Scientist: The nanobody covers a patch of strands and adjoining loops on an Ig-like domain of SYG-1, the Caenorhabditis elegans synaptogenesis protein.

The target sequence is PQINLTVASKLPLRENGSALLACNVNAKPLDNVKISWYKGNQKLRETGDTLTFETLKMEDHNRDIFCEATNEIGTTRGSIKLN

The starting binder is QVQLVESGGGLVQAGGSLTLSCVASGRFFGKYTFGWFRQAPGKEREFVAAISSDGGSTNYADSVKGRFTISRDDAKNTVYLQMNSLKPEETAVYYCAAGINYYRIVNGHVNGYWGQGTQVTVSS

Predicted complex (target, then binder):
Amino acid sequence: PQINLTVASKLPLRENGSALLACNVNAKPLDNVKISWYKGNQKLRETGDTLTFETLKMEDHNRDIFCEATNEIGTTRGSIKLN
Amino acid sequence: QVQLVESGGGLVQAGGSLTLSCVASGRFFGKYTFGWFRQAPGKEREFVAAISSDGGSTNYADSVKGRFTISRDDAKNTVYLQMNSLKPEETAVYYCAAGINYYRIVNGHVNGYWGQGTQVTVSS
């Protein structure tokens, strides 16, 4: 799968603001792509194609966020750093 | 996350009309593509209609073109499906779906969010 992981909400990110991250997947075949999200080494419960931060905290600054897309062919990871 | 709640289902005579609503929770409604899908007993869930995040593109399954209309009201965080000239074979549970990729939703590949569904029954 191909991934484009972006901030879909307004920039710049601000402490105590919100953010929406979008994991846009282009996969062949198109069917049954599974998405996983990570904050550093911690796997998150979210499995949809977006990840919402309702309240950004100082500890989120420069944190690596990953989304992984998996289909029958394999797994691809996209990454973004929050700043 | 996004929670989706459908309403407006019910019993209607063939040839009649219903409007389904889908209210989406969360602050980023305008960033999502929405779609309607349906699943009749014993059948796979099938695509019905989709509307892009900016409202500029719509797509319909061939079986419903000209009879169903999808729309969105971003001020109310609500997506609608107007269903006219209903047929008994359109009896199904109707599901609202959301995701950020319009073309994936149109092709039935939802990597976003689903509602719990609303029953539509069309009597002959």

Numbering runs sequentially along each chain, not by an antibody scheme. What does that surface offer?

Colleague: The target presents a mostly nonpolar area at Ala19, Leu20 and Ala22, a polar stretch from Glu46 to Thr50, and a loop around Leu30. The binder's CDR1 covers the Leu20 side, while CDR3 reaches across the rest. Every structure and binding verdict here comes from computation, not experiment.

Scientist: The first step changes the binder's Phe28 to Trp and Arg104 to Ala. How does that stack up against the parent sequence?

Colleague: Behind it in predicted binding. In CDR1, Trp28 covers the same target residues as Phe: Ser9, Ser18, Ala19, Leu20 and Thr52. In CDR3, Ala104 gives up arginine's hydrogen bond to the target's Leu30 backbone and its contact with Val33, and the binder's Asn107 and Asn111 lose packing too. Losing arginine's reach looks the likelier cost.

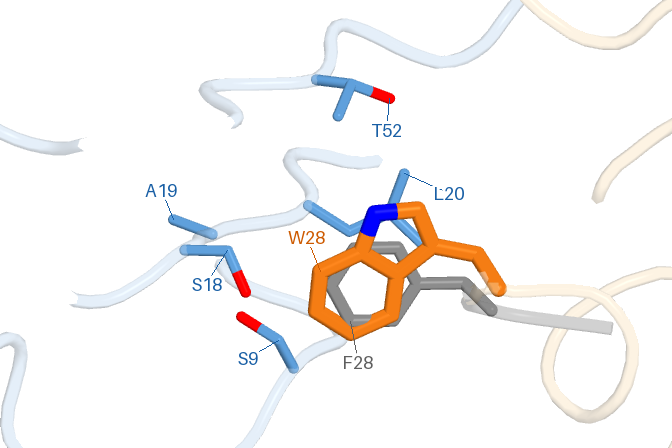
Phe28 to Trp beside target Ser9, Ser18, Ala19, Leu20 and Thr52, with the old side chain gray, the new one orange and target residues blue. Here and below, any dashes link polar atoms that lie close in one sampled model; the text counts only contacts that most of the models share.

Scientist: In the model, do Phe28 to Tyr and Asn101 to Met tighten or loosen the complex?

Colleague: They loosen it greatly, leaving no dependable placement. The binder's Asn101, in CDR3, hydrogen bonds to target Asn24, which methionine is poorly equipped to do. Tyrosine keeps the ring at 28 and adds a hydroxyl. This step cannot separate their effects.

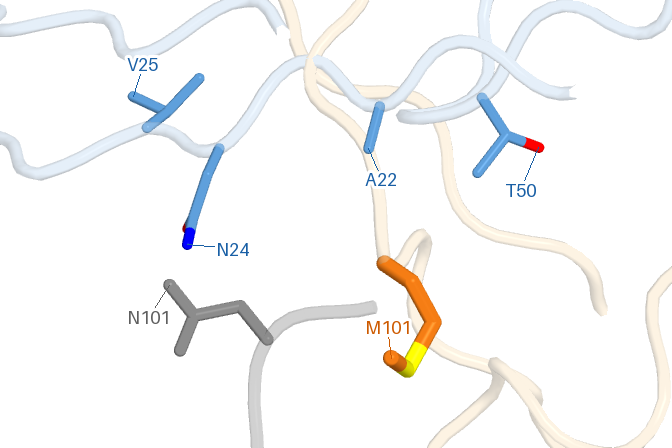
Asn101 to Met, overlaid on the earlier pose near target Ala22, Asn24, Val25 and Thr50.

Scientist: After Arg27 to Lys, Tyr32 to Arg and Gly112 to Asp, does predicted binding go down?

Colleague: Yes, sharply, and the binder's position becomes uncertain. In the parent sequence, CDR1's Arg27 touches target Ser18 and forms a salt bridge with Glu54, while Tyr32 rests against and hydrogen bonds to Thr50. Lysine keeps the charge, but arginine at 32 forfeits the ring. Asp112 in CDR3 could also repel the target's nearby Asp49.

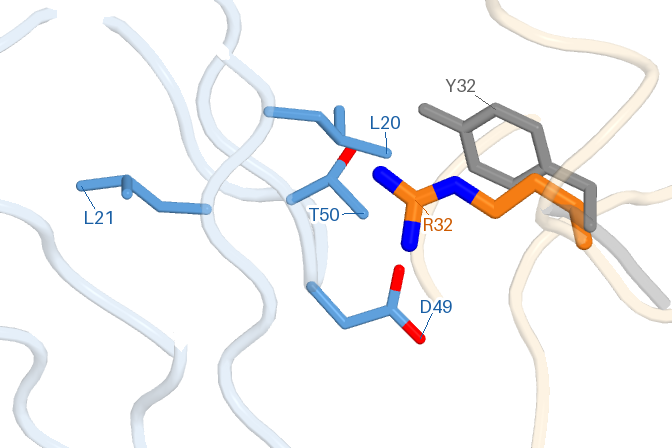
Tyr32 to Arg, superimposed on the earlier pose near target Leu20, Asp49 and Thr50.

Scientist: Where do Gly56 to Ser, Asn107 to Ser and His109 to Gly leave the design?

Colleague: Far behind the parent sequence in the predictions, without a reliable fit. The binder's Gly56, in CDR2, has no steady target contact. In CDR3, Asn107 and His109 both lean on target Leu30, and His109 also meets Asp31. Glycine removes that ring and may make the loop floppier.

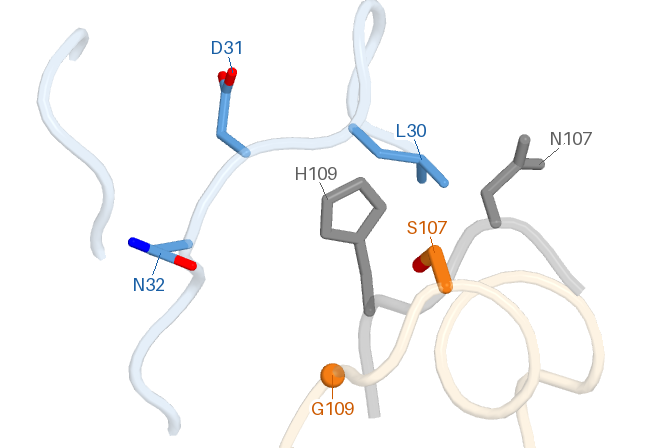
His109 to Gly and Asn107 to Ser beside target Leu30, Asp31 and Asn32.

Scientist: Is the modelled complex tighter or looser with Ile100 to Leu and Tyr113 to His?

Colleague: Looser. Both sit in CDR3. Ile100 lies against target Ala22, Asn24, Asp49 and Thr50, with a backbone hydrogen bond to Asp49. Leucine reaches Leu20 but loses Asn24 and Asp49. His113 keeps tyrosine's contacts with target Gly48 and Thr50, but seems too short for Glu46. The binder's Gln1 also loses its bond to Glu46, and new bonds to the target's backbone elsewhere do not compensate.

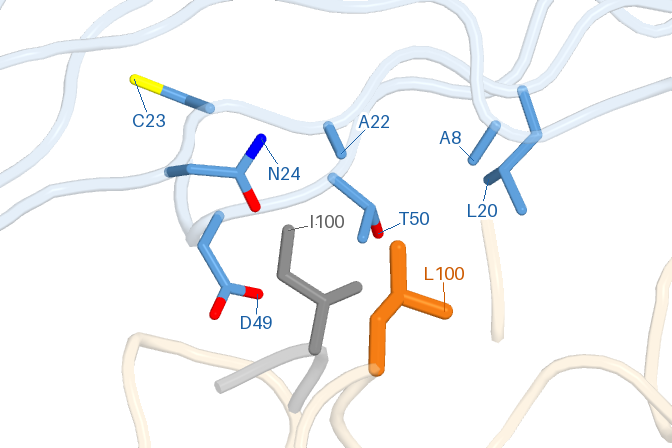
Ile100 to Leu among target Leu20, Ala22, Asn24, Asp49 and Thr50.

Scientist: With Asn101 to Pro and Asn107 to Arg, does computed binding fall?

Colleague: Yes, a long way, and no clear arrangement emerges. Proline cannot reproduce the binder's side-chain hydrogen bond to target Asn24, and it constrains the CDR3 backbone. Arginine brings bulk and charge beside target Leu30. Either could contribute.

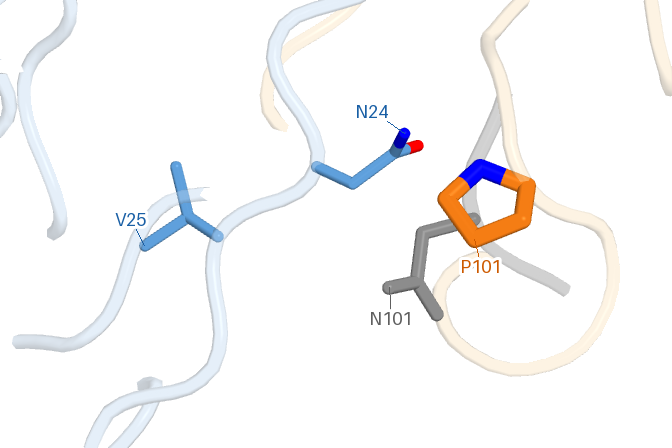
Asn101 to Pro beside target Asn24 and Val25.

Scientist: How do Tyr32 to Thr and Asn107 to Met compare with the parent sequence?

Colleague: They are predicted to bind much worse, with no trustworthy orientation. Threonine has a hydroxyl, but on so short a side chain it probably cannot replace tyrosine against target Thr50. Methionine might suit target Leu30, though this pairing cannot show that.

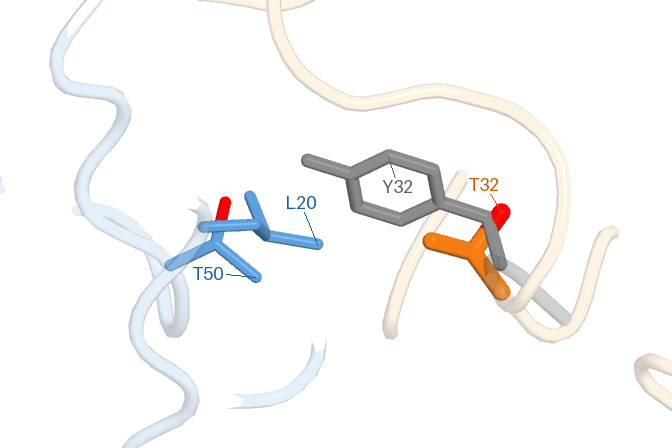
Tyr32 to Thr, placed on the earlier pose near target Leu20 and Thr50.

Scientist: Do Tyr32 to Lys, Ile100 to Ala and Asn107 to Gln tighten or loosen the predicted complex?

Colleague: They loosen it. Lys32 only grazes target Leu20 and Thr50. Ala100 keeps the backbone bond to target Asp49 but none of isoleucine's packing, and Gln107 shifts from target Leu30 to Pro29. The binder's Gln1, Lys31 and Asn101 lose hydrogen bonds too, suggesting a poorer fit across the interface.

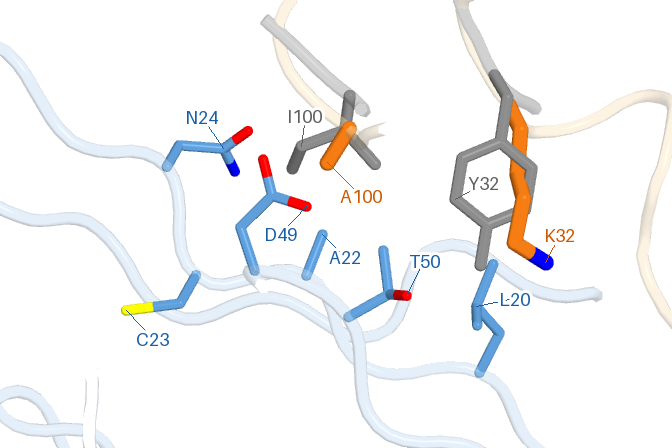
Ile100 to Ala and Tyr32 to Lys near target Leu20, Ala22, Asn24, Asp49 and Thr50.

Scientist: Is binding expected to drop after Tyr32 to Gln, Asn107 to Phe and Tyr113 to Glu?

Colleague: Yes, steeply, and the model cannot place the binder with confidence. Both tyrosines that hydrogen bond to target Thr50 are gone. Glu113 would also put negative charge near the target's acidic Glu46 and Asp49. Any effect of Phe107 near target Leu30 is obscured.

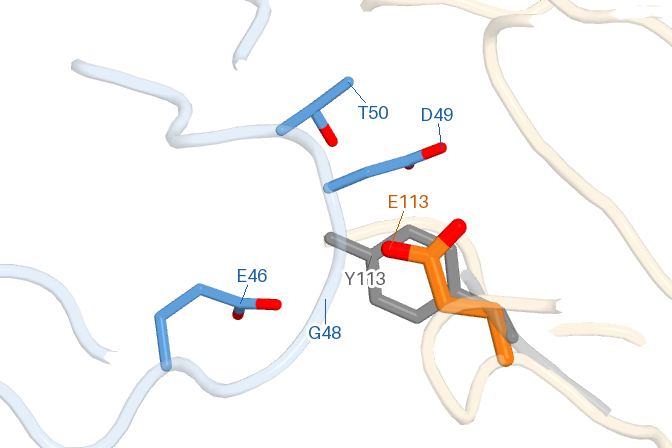
Tyr113 to Glu, overlaid on the earlier pose near target Glu46, Gly48, Asp49 and Thr50.

Scientist: How does the variant with Phe28 to Tyr, Ile100 to Val and Asn107 to Ser stack up?

Colleague: Ahead in predicted binding, so it becomes the parent sequence. Tyr28 keeps the ring against target Ser9, Ala19, Leu20 and Thr52, and adds hydrogen bonds to Ser18 and the Ala19 backbone. Val100, branched near the backbone like isoleucine, retains target Ala22, Asn24 and Asp49 but loses Thr50. Ser107 just brushes target Leu30, and the binder's Arg104 moves its bond from the Leu30 backbone to that of Asp31.

The added hydroxyl is a plausible source of the gain, though no mutation is isolated. Since Tyr28 is tolerated here, Met101 looks the likelier problem in the second step.

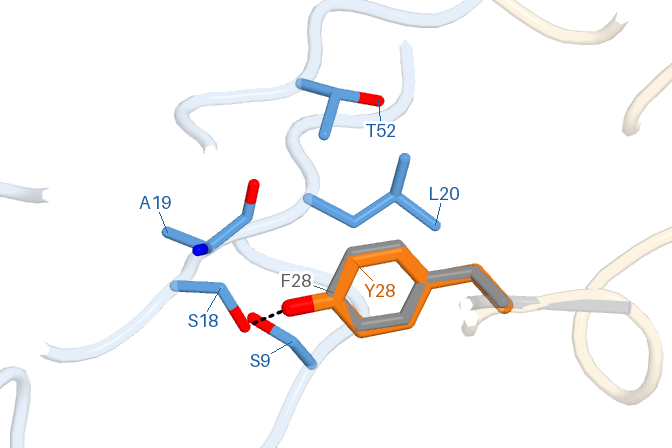
Phe28 to Tyr beside target Ser9, Ser18, Ala19, Leu20 and Thr52.

Scientist: From that parent sequence, what do Tyr28 to Ala and Val100 to Tyr do to the modelled complex?

Colleague: They loosen it severely, leaving its geometry unresolved. Alanine strips away the ring over target Leu20 and the bonds to Ser18 and Ala19. Tyrosine at 100 may be too large for the space valine fills beside target Ala22, Asn24 and Asp49.

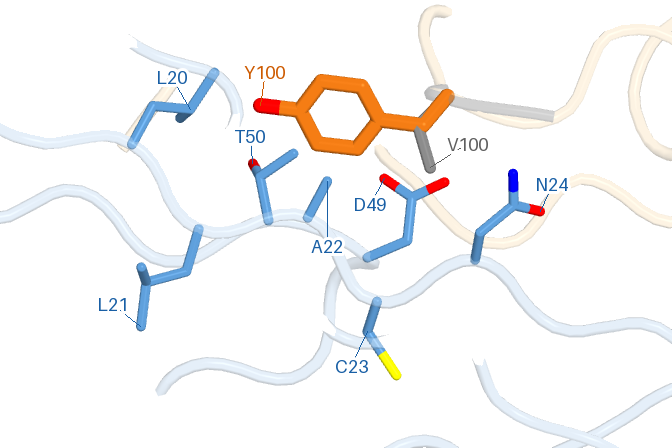
Val100 to Tyr, superimposed on the earlier pose near target Ala22, Asn24, Asp49 and Thr50.

Scientist: After Ser107 to Arg and Asn111 to Ser, does predicted binding decline?

Colleague: Yes. Arg107, like serine, hardly meets target Leu30. Ser111 keeps the backbone-to-backbone bond with target Asp49, but loses asparagine's bond to the Val33 backbone and its contact with Ile35. The binder's Arg104 also lets go of the target's Asp31 backbone. The contacts point mainly to serine's shorter reach at 111.

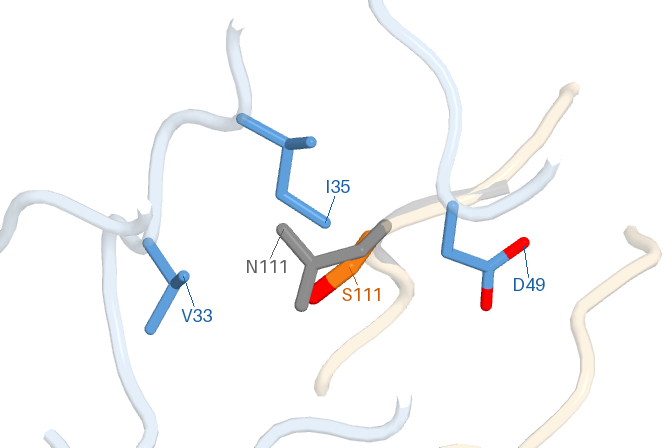
Asn111 to Ser beside target Val33, Ile35 and Asp49.

Scientist: How do Tyr28 to Gln and Asn111 to Met fare against the parent sequence?

Colleague: Far worse in the predictions, with no convincing binding position. Glutamine can hydrogen bond but offers no flat ring to target Leu20. Methionine could suit the nonpolar side chains of target Val33 and Ile35, but cannot donate asparagine's bond to the Val33 backbone.

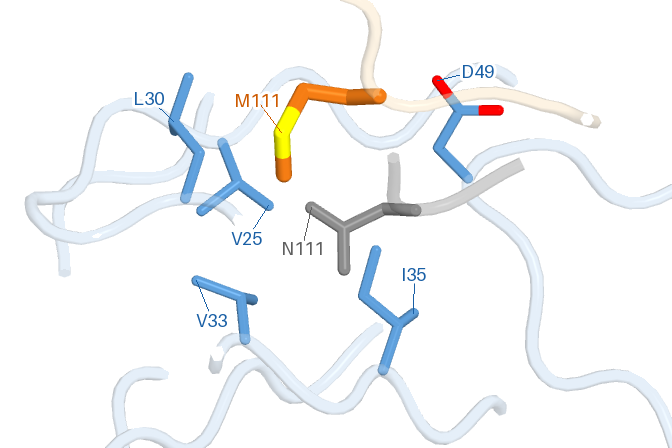
Asn111 to Met among target Val25, Leu30, Val33, Ile35 and Asp49.

Scientist: Do Arg27 to Ser, Tyr28 to His and Asn111 to His tighten or loosen the computed complex?

Colleague: They loosen it greatly, and the placement is unreliable. Ser27 cannot form the salt bridge to target Glu54. His28 is a smaller, more polar cover for target Leu20, and His111 may not match asparagine's geometry at the target's Val33 backbone. The loss cannot be assigned among them.

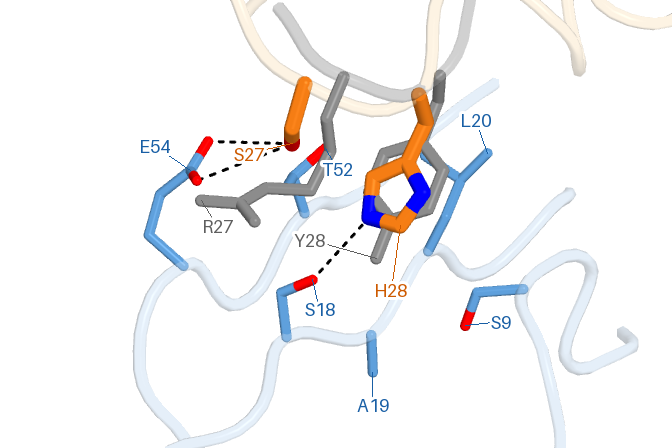
Tyr28 to His and Arg27 to Ser near target Ser18, Ala19, Leu20, Thr52 and Glu54.

Scientist: With Arg27 to His, Val100 to Pro and Ser107 to Asp, does expected binding go down?

Colleague: Yes, heavily, with no settled fit. Proline lacks a backbone NH and may distort the stretch that bonds to target Asp49. Histidine has less reach and charge than arginine beside target Ser18 and Glu54, and Asp107 adds negative charge near the target loop carrying Asp31.

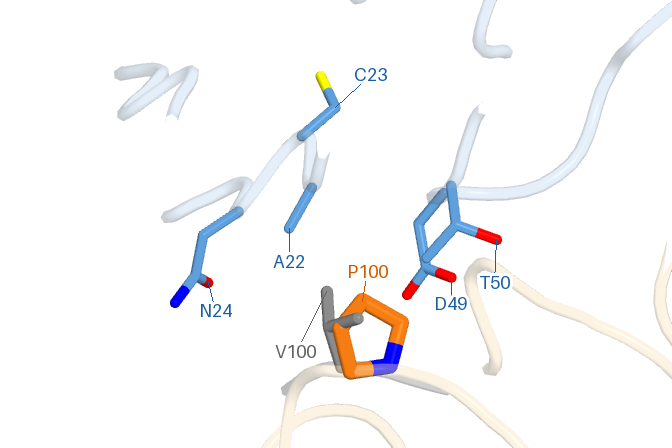
Val100 to Pro, placed on the earlier pose near target Ala22, Asn24, Asp49 and Thr50.

Scientist: Where do Thr33 to Asn and Gly56 to Arg stand against the parent sequence?

Colleague: Ahead of it in predicted binding, and both are carried forward. Neither position, in CDR1 and CDR2 respectively, steadily touches the target before or after, so direct contacts do not explain the gain. Elsewhere, the binder's Gln1 trades packing against target Glu46 for a backbone bond to Thr50. The binder's Arg104 returns to the target's Leu30 backbone from Asp31, and Asn111 gains contact with target Val33. An indirect adjustment of the loops is possible.

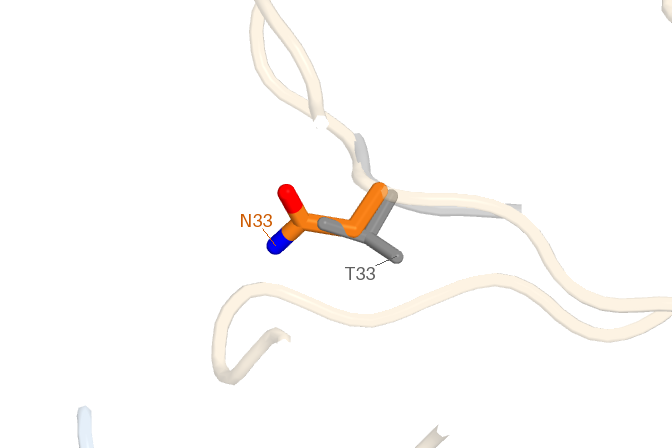
Thr33 to Asn, with no target residue close enough to be drawn.

Scientist: On this parent sequence, is the modelled complex tighter or looser with Gly99 to Tyr, Ser107 to Gly and Tyr113 to Gly?

Colleague: Much looser, with no dependable arrangement. Gly113 removes the side chain that engages target Glu46, Gly48 and Thr50. Tyr99 adds bulk to CDR3 where glycine skims target Asp49, and may crowd it. Ser107 has little target contact to lose.

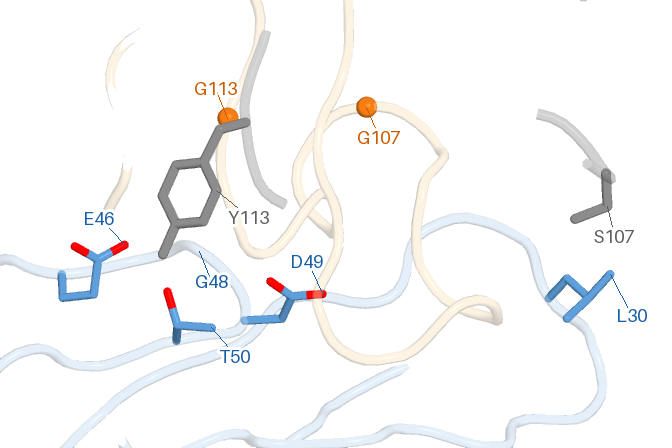
Tyr113 to Gly and Ser107 to Gly, overlaid on the earlier pose near target Leu30, Glu46, Gly48, Asp49 and Thr50.

Scientist: After Arg27 to Leu and Tyr103 to Phe, does predicted binding fall?

Colleague: Yes, sharply, and the binder's location is uncertain. In this parent sequence, Arg27 rests against target Ser18 without the Glu54 salt bridge, and CDR3's Tyr103 lies against target Leu30. Phenylalanine keeps that ring, while leucine removes a charge. These modest contacts do not explain so large a loss.

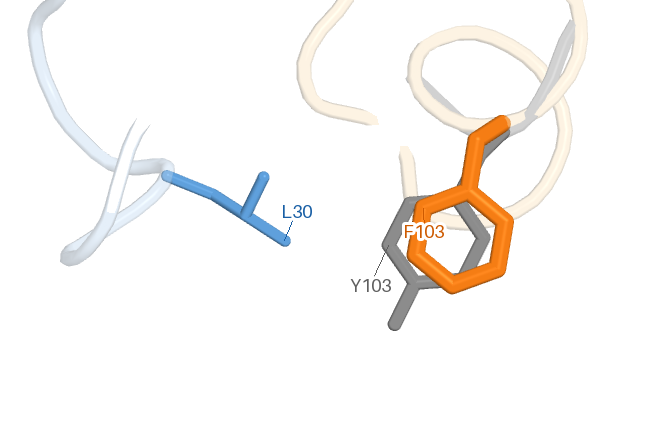
Tyr103 to Phe, superimposed on the earlier pose beside target Leu30.

Scientist: How do Arg27 to Phe and Gly99 to Val compare with the parent sequence?

Colleague: Far behind in computed binding, again without a credible placement. Phenylalanine puts a nonpolar ring near the target's polar Ser18 and Glu54. Valine adds a branched side chain near target Asp49, where the loop may need glycine's small size or flexibility.

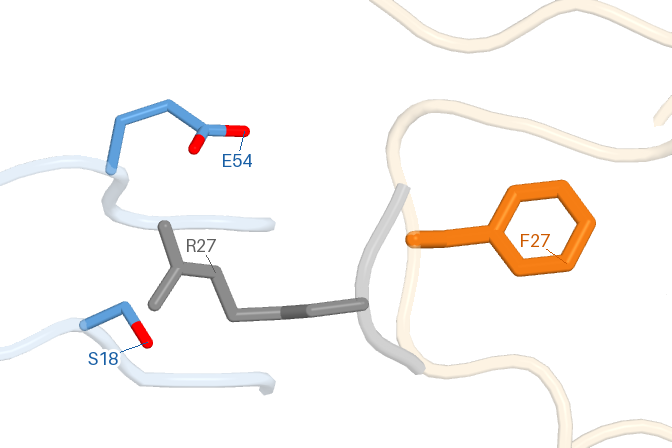
Arg27 to Phe, placed on the earlier pose near target Ser18 and Glu54.

Scientist: Which design comes out best overall?

Colleague: The one combining Phe28 to Tyr, Thr33 to Asn, Gly56 to Arg, Ile100 to Val and Asn107 to Ser. It is predicted to bind far better than the start, with moderate confidence in the interface.

Its sequence is QVQLVESGGGLVQAGGSLTLSCVASGRYFGKYNFGWFRQAPGKEREFVAAISSDGRSTNYADSVKGRFTISRDDAKNTVYLQMNSLKPEETAVYYCAAGVNYYRIVSGHVNGYWGQGTQVTVSS

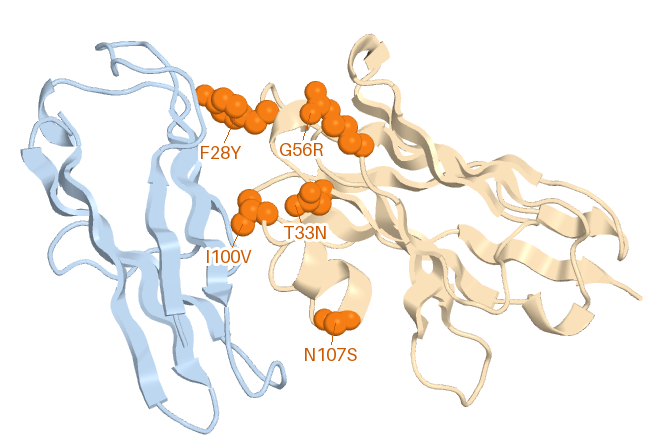
The final complex, with the target pale blue, the binder pale orange and side chains that differ from the start as orange spheres.

Scientist: What does this target want from a binder?

Colleague: In CDR1, the predictions favor tyrosine at 28, covering target Leu20 while bonding to Ser18 and Ala19, and tyrosine at 32 against target Thr50. Lys31 bonds to the target's Ala8 backbone.

In CDR3, they favor a compact, branched side chain at 100, valine or isoleucine, and asparagines at 101 and 111 to bond with target Asn24 and the Val33 backbone. Tyr103, Arg104 and His109 hold the target's Leu30 loop, and Tyr113 spans target Glu46 to Thr50. Serine suffices at 107, while Asn33 and Arg56 are favored as a pair without direct contact.

The predictions disfavor replacing the binder's Arg27, removing the contacting rings, enlarging Gly99, putting proline at 100 or 101, and adding acidic side chains near target Glu46 and Asp49. Every step combines mutations, so each preference for a single position remains an inference.